The surface covered by this binder was mostly loops, part polar and part greasy, on a DUF6930 domain-containing protein from the Parcubacteria group. All structures here, and the effects of all sequence changes, were computed rather than measured.

The target sequence was: MTLLKQDNVCPLSVEVDIAPAFGFGLITDKKGQRPGVPYLLLAAENQTGFVVGQHLAYYEEMYHHLSDIMERILLESPMHLPHQFLIKQEITRRNLQPLARSLNIKIKKTSRLTAIAEARRALSRFTSRTVS

The starting 92-residue minibinder was: MSSEERVREAEDELESLLAEAESAPDEELEPLARQVFDAFHRFIILLRRSGGPDVSPFRKGDGPPEIYYQGPIFELVDRVRRARRRRRRRRR

Structure prediction before any mutation:
């Protein structure tokens, strides 16, 4: 059974970014509701642009549960666990740190998230022009 | 073998795995989904390395291959999730 321990895969990087979701039209102003702008988390594999997952939540909820959200995304993914997360913002790094430590995934801060940018452009075309 | 032939072979493998997955039983779905992702990953890497800006062979659907194949992969992932839920109910 040594093959399981020698089953090498290409080391993967997952880009993770969180931004306001203005184009999704998710704002409500009802009494007792959570008013404000929802945020969209995108996780995308760095080399292919594969959207590993996405999640919609209000700002505080998103960051408070970020490690749990990303864990679910990774568990539901067909992708092997990434070697590292790529992120832009310190708040993302801080709130992802518990999961990264738990799974032995490195976090690298970077100024550019190329796969995220491509995914956003693709999503913008579909959500603004066609109703799914 | 030329780079175009390698790209074509990689795409054929991806499509073959997707076709196999369409009728696969629950216990085969998770390994197949991983193989599909690996084939997709290799195909896209080869495609991006194989030429200039417009080498992509779009014969099948809307948009570039990075987008076109994600739909079928997402559908397969949904099937894996459902199979996992069925397995949990049987075992705990």
């Amino acid at each position: 059974m040594t093959l399981l321990k020698q089953d090498n895969v290409c080391p993967l990087s997952v880009e993770v970014d969180i931004a306001p979701a203005f184009g999704f039209g998710l704002i409500t102003d009802k009494k007792g509701q959570r008013p404000g702008v929802p945020y969209l988390l995108l996780a995308a594999e760095n080399q292919t642009g594969f959207v590993v997952g996405q999640h919609l939540a209000y700002y505080e909820e998103m960051y408070h549960h970020l490690s749990d959200i990303m864990e679910r995304i990774l568990l539901e993914s067909p992708m092997h666990l990434p070697h590292q997360f790529l992120i832009k913002q310190e708040i993302t790094r801080r709130n992802l740190q518990p999961l990264a430590r738990s799974l032995n995934i490195k976090i690298k801060k970077t100024s550019r998230l190329t796969a995220i940018a491509e995914a956003r452009r693709a999503l913008s075309r579909f959500t603004s022009r066609t109703v799914s | 073998m030329s780079s175009e032939e390698r790209v074509r072979e990689a795409e054929d493998e991806l499509e073959s795995l997707l076709a196999e997955a369409e009728s696969a039983p629950d216990e085969e779905l998770e390994p197949l989904a991983r193989q599909v992702f690996d084939a997709f990953h290799r195909f896209i890497i080869l495609l991006r390395r194989s030429g200039g800006p417009d080498v992509s062979p779009f014969r099948k659907g809307d948009g570039p291959p990075e987008i076109y194949y994600q739909g079928p992969i997402f559908e397969l992932v949904d099937r894996v999730r459902r199979a996992r839920r069925r397995r949990r109910r049987r075992r705990r």

The binder docked through its second and third helices. Its F37, F40, I73 and F74 gathered around target F50, with target T48 on one side of that cluster and P78 on the other. Each variant was built on the best design so far, which I call the template, and compared with it.

Variant 1 changed R to P at position 34 and R to L at position 48, both in helix 2. Binder R34 had only grazed target P78 and H80, while R48 had hydrogen-bonded to the backbone of target Q47 and formed a salt bridge with E118. Computed binding went down sharply, and no reliable placement emerged. Leucine can make neither polar interaction and proline disrupts helices, so either could have been responsible.

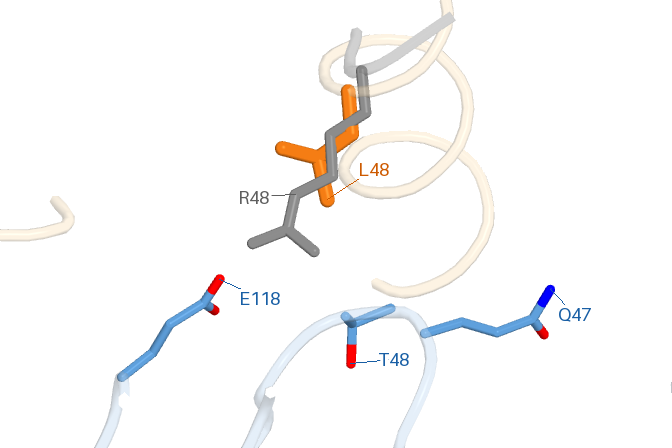
R to L at position 48, laid onto the earlier design's pose near target Q47, T48 and E118, with the old side chain gray, the new one orange and target residues blue. Dashes in these pictures mark polar contacts in a single prediction; the text follows the consensus of the predictions, so the two can differ.

Variant 2 made D to S at position 38 and R to K at position 84. The aspartate had brushed target H80, and the arginine had hydrogen-bonded to the backbone of target L75. Computed binding held about level. Serine made no lasting contact and lysine only skimmed L75, suggesting that neither original contact mattered much.

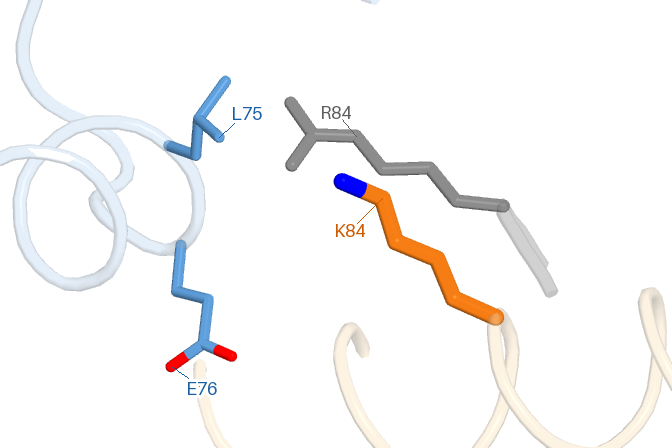
R to K at position 84, beside target L75 and E76.

Variant 3 combined R to H at position 34 with V to M at position 77, in helix 3. Both old residues had been near target P78, the arginine loosely and the valine resting against it. Computed binding went up. Histidine lay against P78 and hydrogen-bonded to its backbone, while the longer methionine reached across target E76, S77 and P78. Either or both may have tightened the hold on this loop, and this became the template.

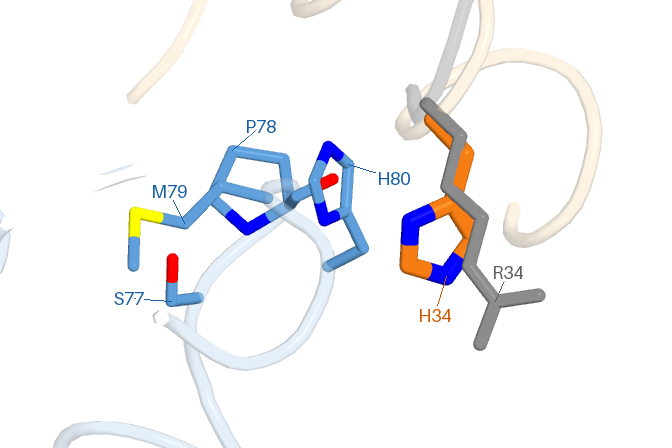
R to H at position 34, with target S77, P78, M79 and H80.

Variant 4 tried A to I at position 33 and H to I at position 34. The alanine had just reached target P78, next to the histidine's hydrogen bond. There was a large drop in computed binding, with no dependable pose. Isoleucine's side chain cannot hydrogen-bond, and two branched residues may also have crowded the loop.

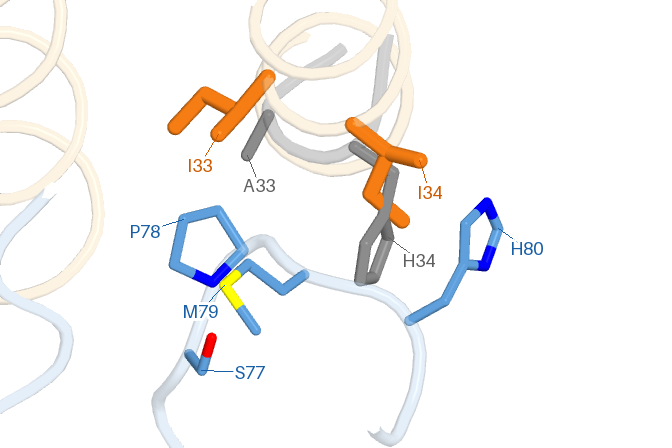
H to I at position 34 and A to I at position 33, near target S77 through H80.

Variant 5 changed H to Y at position 34 and H to Q at position 41. The first histidine had held target P78; the second had leaned on target L12 and T48 and hydrogen-bonded to Q47. Computed binding fell steeply, leaving the docking uncertain. Tyrosine may have been too large, or glutamine a poor substitute for the ring.

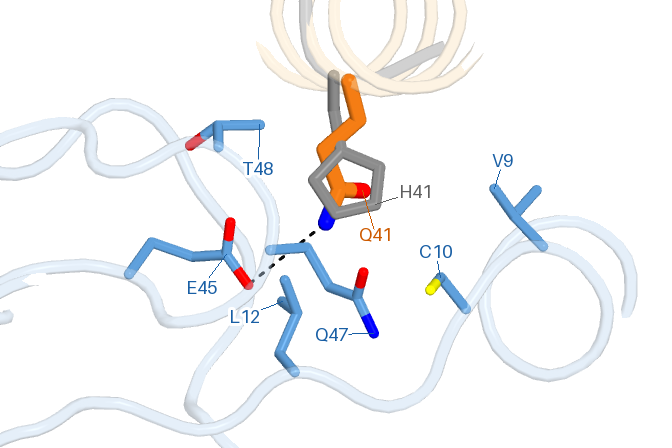
H to Q at position 41, among target C10, L12, E45, Q47 and T48.

Variant 6 made H to V at position 34, R to N at position 48 and E to H at position 66. These residues had gripped target P78, linked to target Q47 and E118, and grazed target T48, respectively. Computed binding went far down, and the binder had no well-defined position. Valine lacks a hydrogen-bonding group and asparagine is short and uncharged, so two anchors were probably lost together.

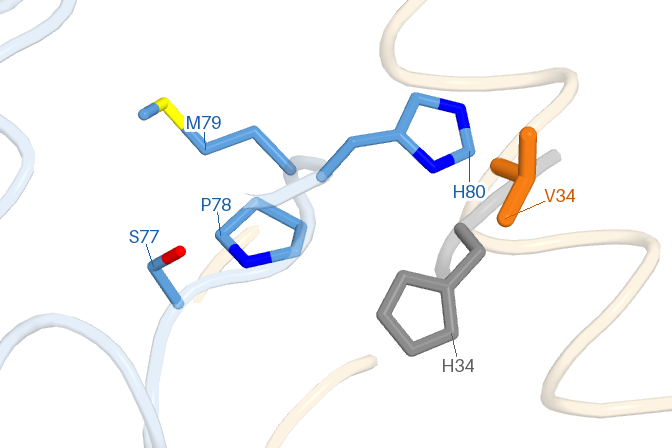
H to V at position 34, facing target S77 through H80.

Variant 7 introduced G to L at position 63, in a loop, and I to V at position 67, in helix 3. Neither old residue had touched the target consistently. Computed binding rose. Leucine only brushed target R125 and valine made no stable contact, so the contacts did not explain the gain. Both changes joined the template.

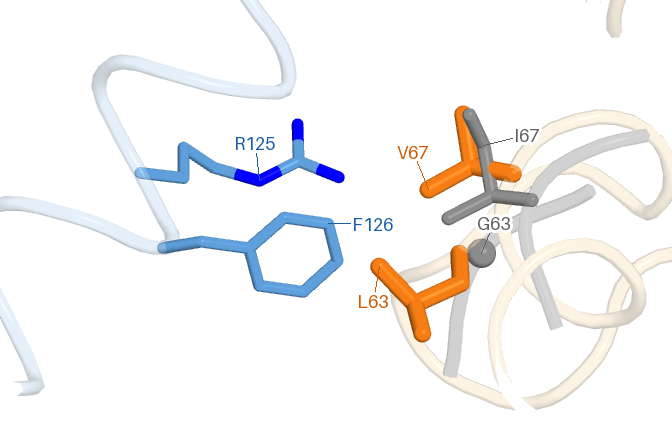
G to L at position 63 and I to V at position 67, with target R125 and F126.

Variant 8 changed I to L at position 44, V to L at position 67 and R to L at position 81. Binder I44 had sat against target T48 and R81 against target E76, while V67 had no regular partner. The result was a steep fall in computed binding, without a trustworthy pose. Leucine may have fitted T48 poorly, or suited acidic E76 less well than arginine.

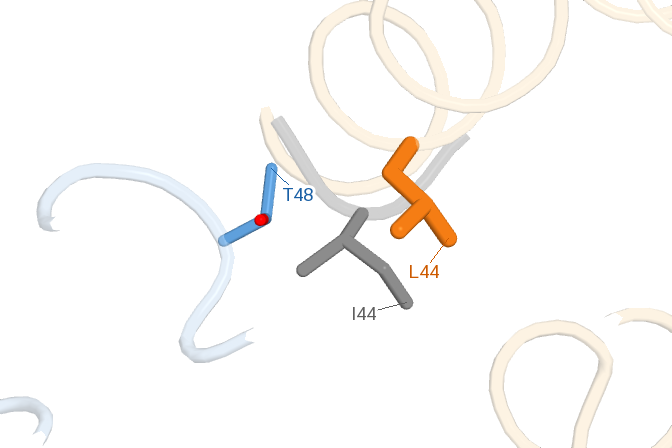
I to L at position 44, next to target T48.

Variant 9 made H to R at position 41, P to A at position 53 and E to N at position 66. The histidine had contacted target C10, L12, E45, Q47 and T48, the glutamate had skimmed T48, and the loop proline had no consistent contact. Computed binding went up. Arginine gave up the hydrogen bond to Q47 but bonded to the backbone of target C10 and P11 and formed a salt bridge with E45. Asparagine hydrogen-bonded to the T48 backbone, while alanine stayed clear. The added polar links were a plausible cause, though their shares could not be separated. All three changes were carried forward.

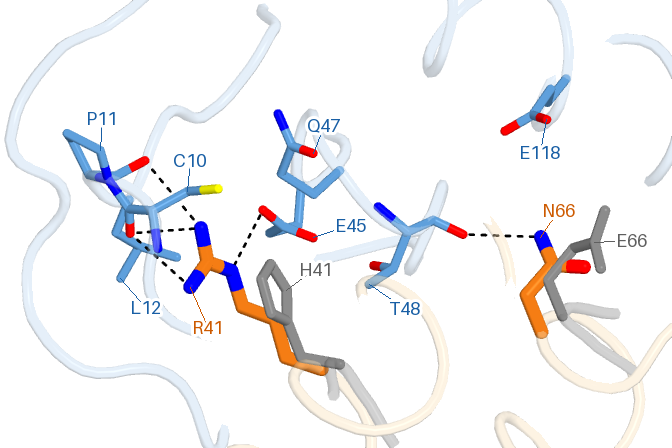
H to R at position 41 and E to N at position 66, with target C10, P11, L12, E45, Q47, T48 and E118.

Variant 10 paired A to N at position 33 with R to I at position 41. The alanine had grazed target P78, and the arginine had tied together target C10, P11 and E45. Computed binding dropped sharply. Asparagine settled against P78, but isoleucine kept only nonpolar contact with E45 and T48. Losing the arginine's hydrogen bonds and charge was the likelier cause.

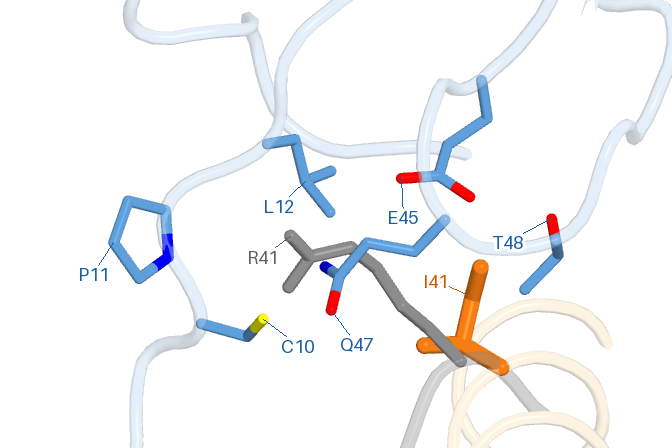
R to I at position 41, with target C10, P11, L12, E45, Q47 and T48.

Variant 11 made N to S at position 66, V to I at position 67 and R to N at position 84. Binder N66 and R84 had hydrogen-bonded to the backbones of target T48 and L75, while V67 had no lasting contact. Computed binding barely moved. Both bonds disappeared and isoleucine met target A122, so either the bonds were dispensable or the new packing offset them.

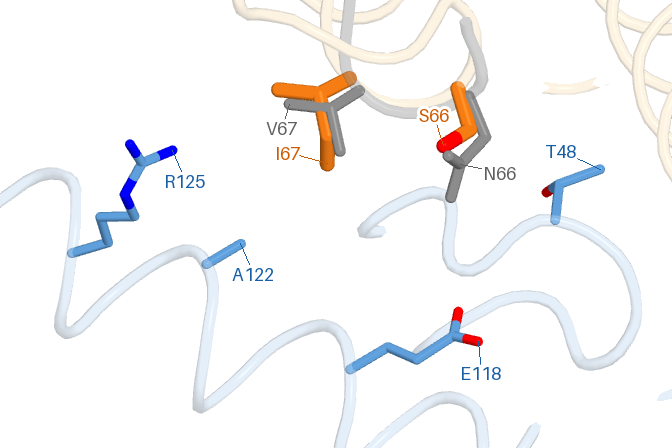
V to I at position 67 and N to S at position 66, near target T48, E118, A122 and R125.

Variant 12 changed R to K at position 6, R to L at position 41 and Q to F at position 70. Binder R6 had been away from the interface, R41 had held target C10, P11 and E45, and Q70 had hydrogen-bonded to the backbone of target G49 and V51. Computed binding went down a long way. Leucine lay against target L12, Q47 and T48, and phenylalanine against G49 and F50, while binder R48 lost its salt bridge. Greasy contact apparently could not replace the polar links.

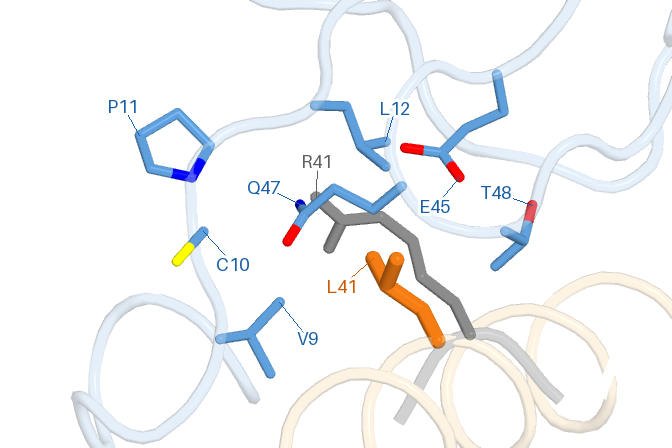
R to L at position 41, among target C10, P11, L12, E45, Q47 and T48.

Variant 13 tried R to N at position 42 and I to Y at position 45. The arginine had no steady partner, and the isoleucine had nestled against target C10 and Q47. Computed binding declined. Asparagine grazed Q47, and tyrosine kept Q47 but lost C10, perhaps because its ring fitted less neatly.

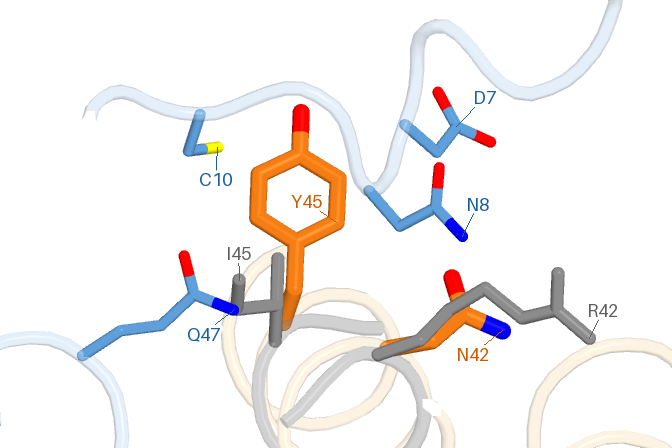
I to Y at position 45 and R to N at position 42, beside target D7, N8, C10 and Q47.

Variant 14 made I to L at position 45, I to P at position 73 and M to L at position 77. The old side chains had covered target C10 and Q47, F50 and P78, and S77 and P78, respectively. A large fall in computed binding followed, with no convincing docking. Proline within helix 3 was the main suspect, since it could distort a helix carrying many contacts.

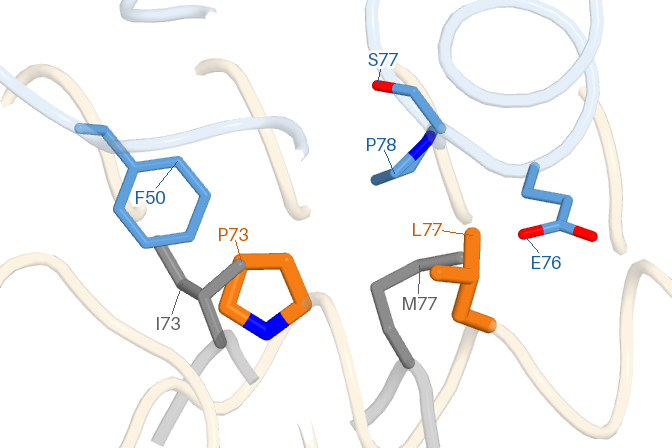
M to L at position 77 and I to P at position 73, near target F50, E76, S77 and P78.

Variant 15 changed R to S at position 41 and L to S at position 46. The arginine had bridged target C10, P11 and E45, while the leucine had brushed target D7. Computed binding went down. Binder S41 only grazed target T48, and S46 lost contact. Serine was presumably too short to stand in for arginine.

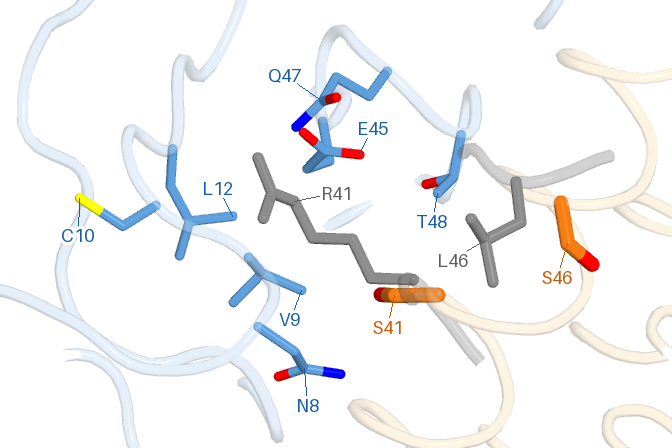
R to S at position 41 and L to S at position 46, with target N8, C10, L12, E45, Q47 and T48.

Variant 16 combined L to N at position 46 with Q to F at position 70. The leucine had skimmed target D7, and the glutamine had bonded to target G49 and V51. Computed binding decreased. Asparagine made no stable contact, and phenylalanine rested on G49 and F50 without hydrogen bonds. Those missing bonds were a likely cause, though losing binder L46 may have contributed.

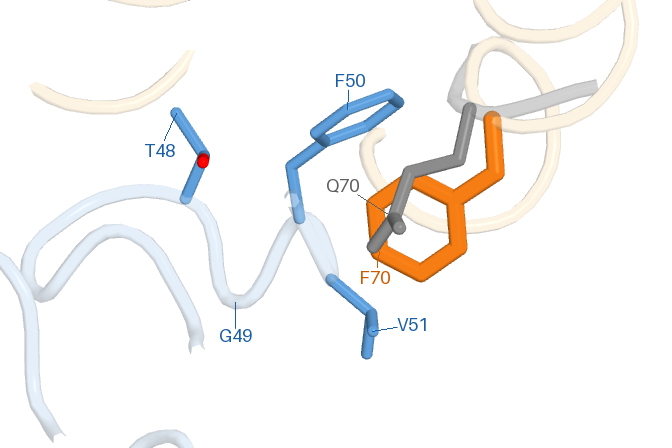
Q to F at position 70, against target T48, G49, F50 and V51.

Variant 17 made R to K at position 49 and F to Y at position 74. The arginine had lightly touched target Q6, N8 and C10, and the phenylalanine had pressed against target F50. Computed binding was essentially unchanged. Lysine lost those contacts, while tyrosine kept F50 and added a hydrogen bond to the V51 backbone, with no evident net benefit.

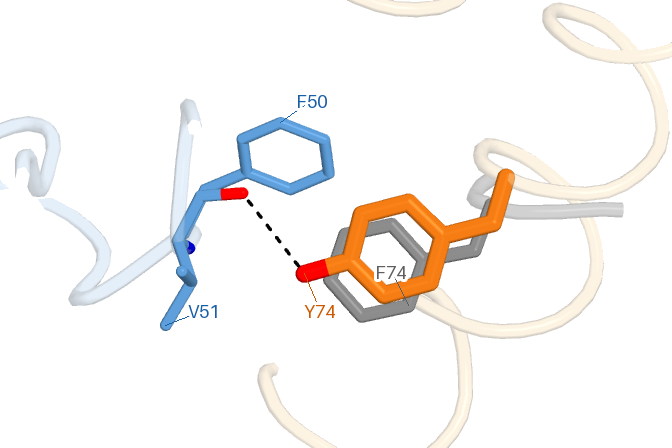
F to Y at position 74, beside target F50 and V51.

The best design overall was variant 9, which included the changes from variants 3 and 7. Its computed binding was far above the start's, and its interface was confidently predicted.

Its sequence was: MSSEERVREAEDELESLLAEAESAPDEELEPLAHQVFDAFRRFIILLRRSGGADVSPFRKGDLPPNVYYQGPIFELMDRVRRARRRRRRRRR

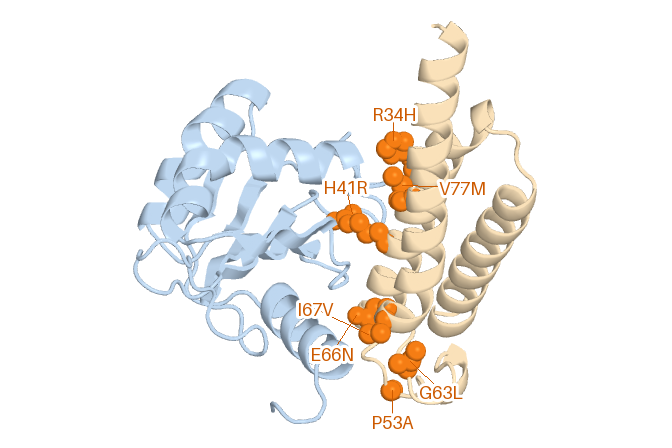
The final complex, with the target pale blue, the binder pale orange and side chains that differ from the start as orange spheres.

The predictions favored a hydrophobic center bordered by polar anchors, although every variant carried several changes and single effects remained inferences. In the center, binder F37, F40, I73 and F74 surrounded target F50, with tyrosine tolerated at 74. Binder I44 and I45 covered target T48 and Q47, and M77 and the hydrogen-bonding H34 held target P78.

Around that center, the predictions favored long, positive side chains at binder positions 41 and 48, where arginines reached target E45 and E118 along with nearby backbone. They also favored glutamine at 70 for the backbone of target G49 and V51. Binder positions 38, 49, 66 and 84 looked more forgiving. The changes to avoid, on these predictions, were prolines in the contacting helices, branched or bulky replacements for binder H34, and greasy or short residues in place of the polar anchors.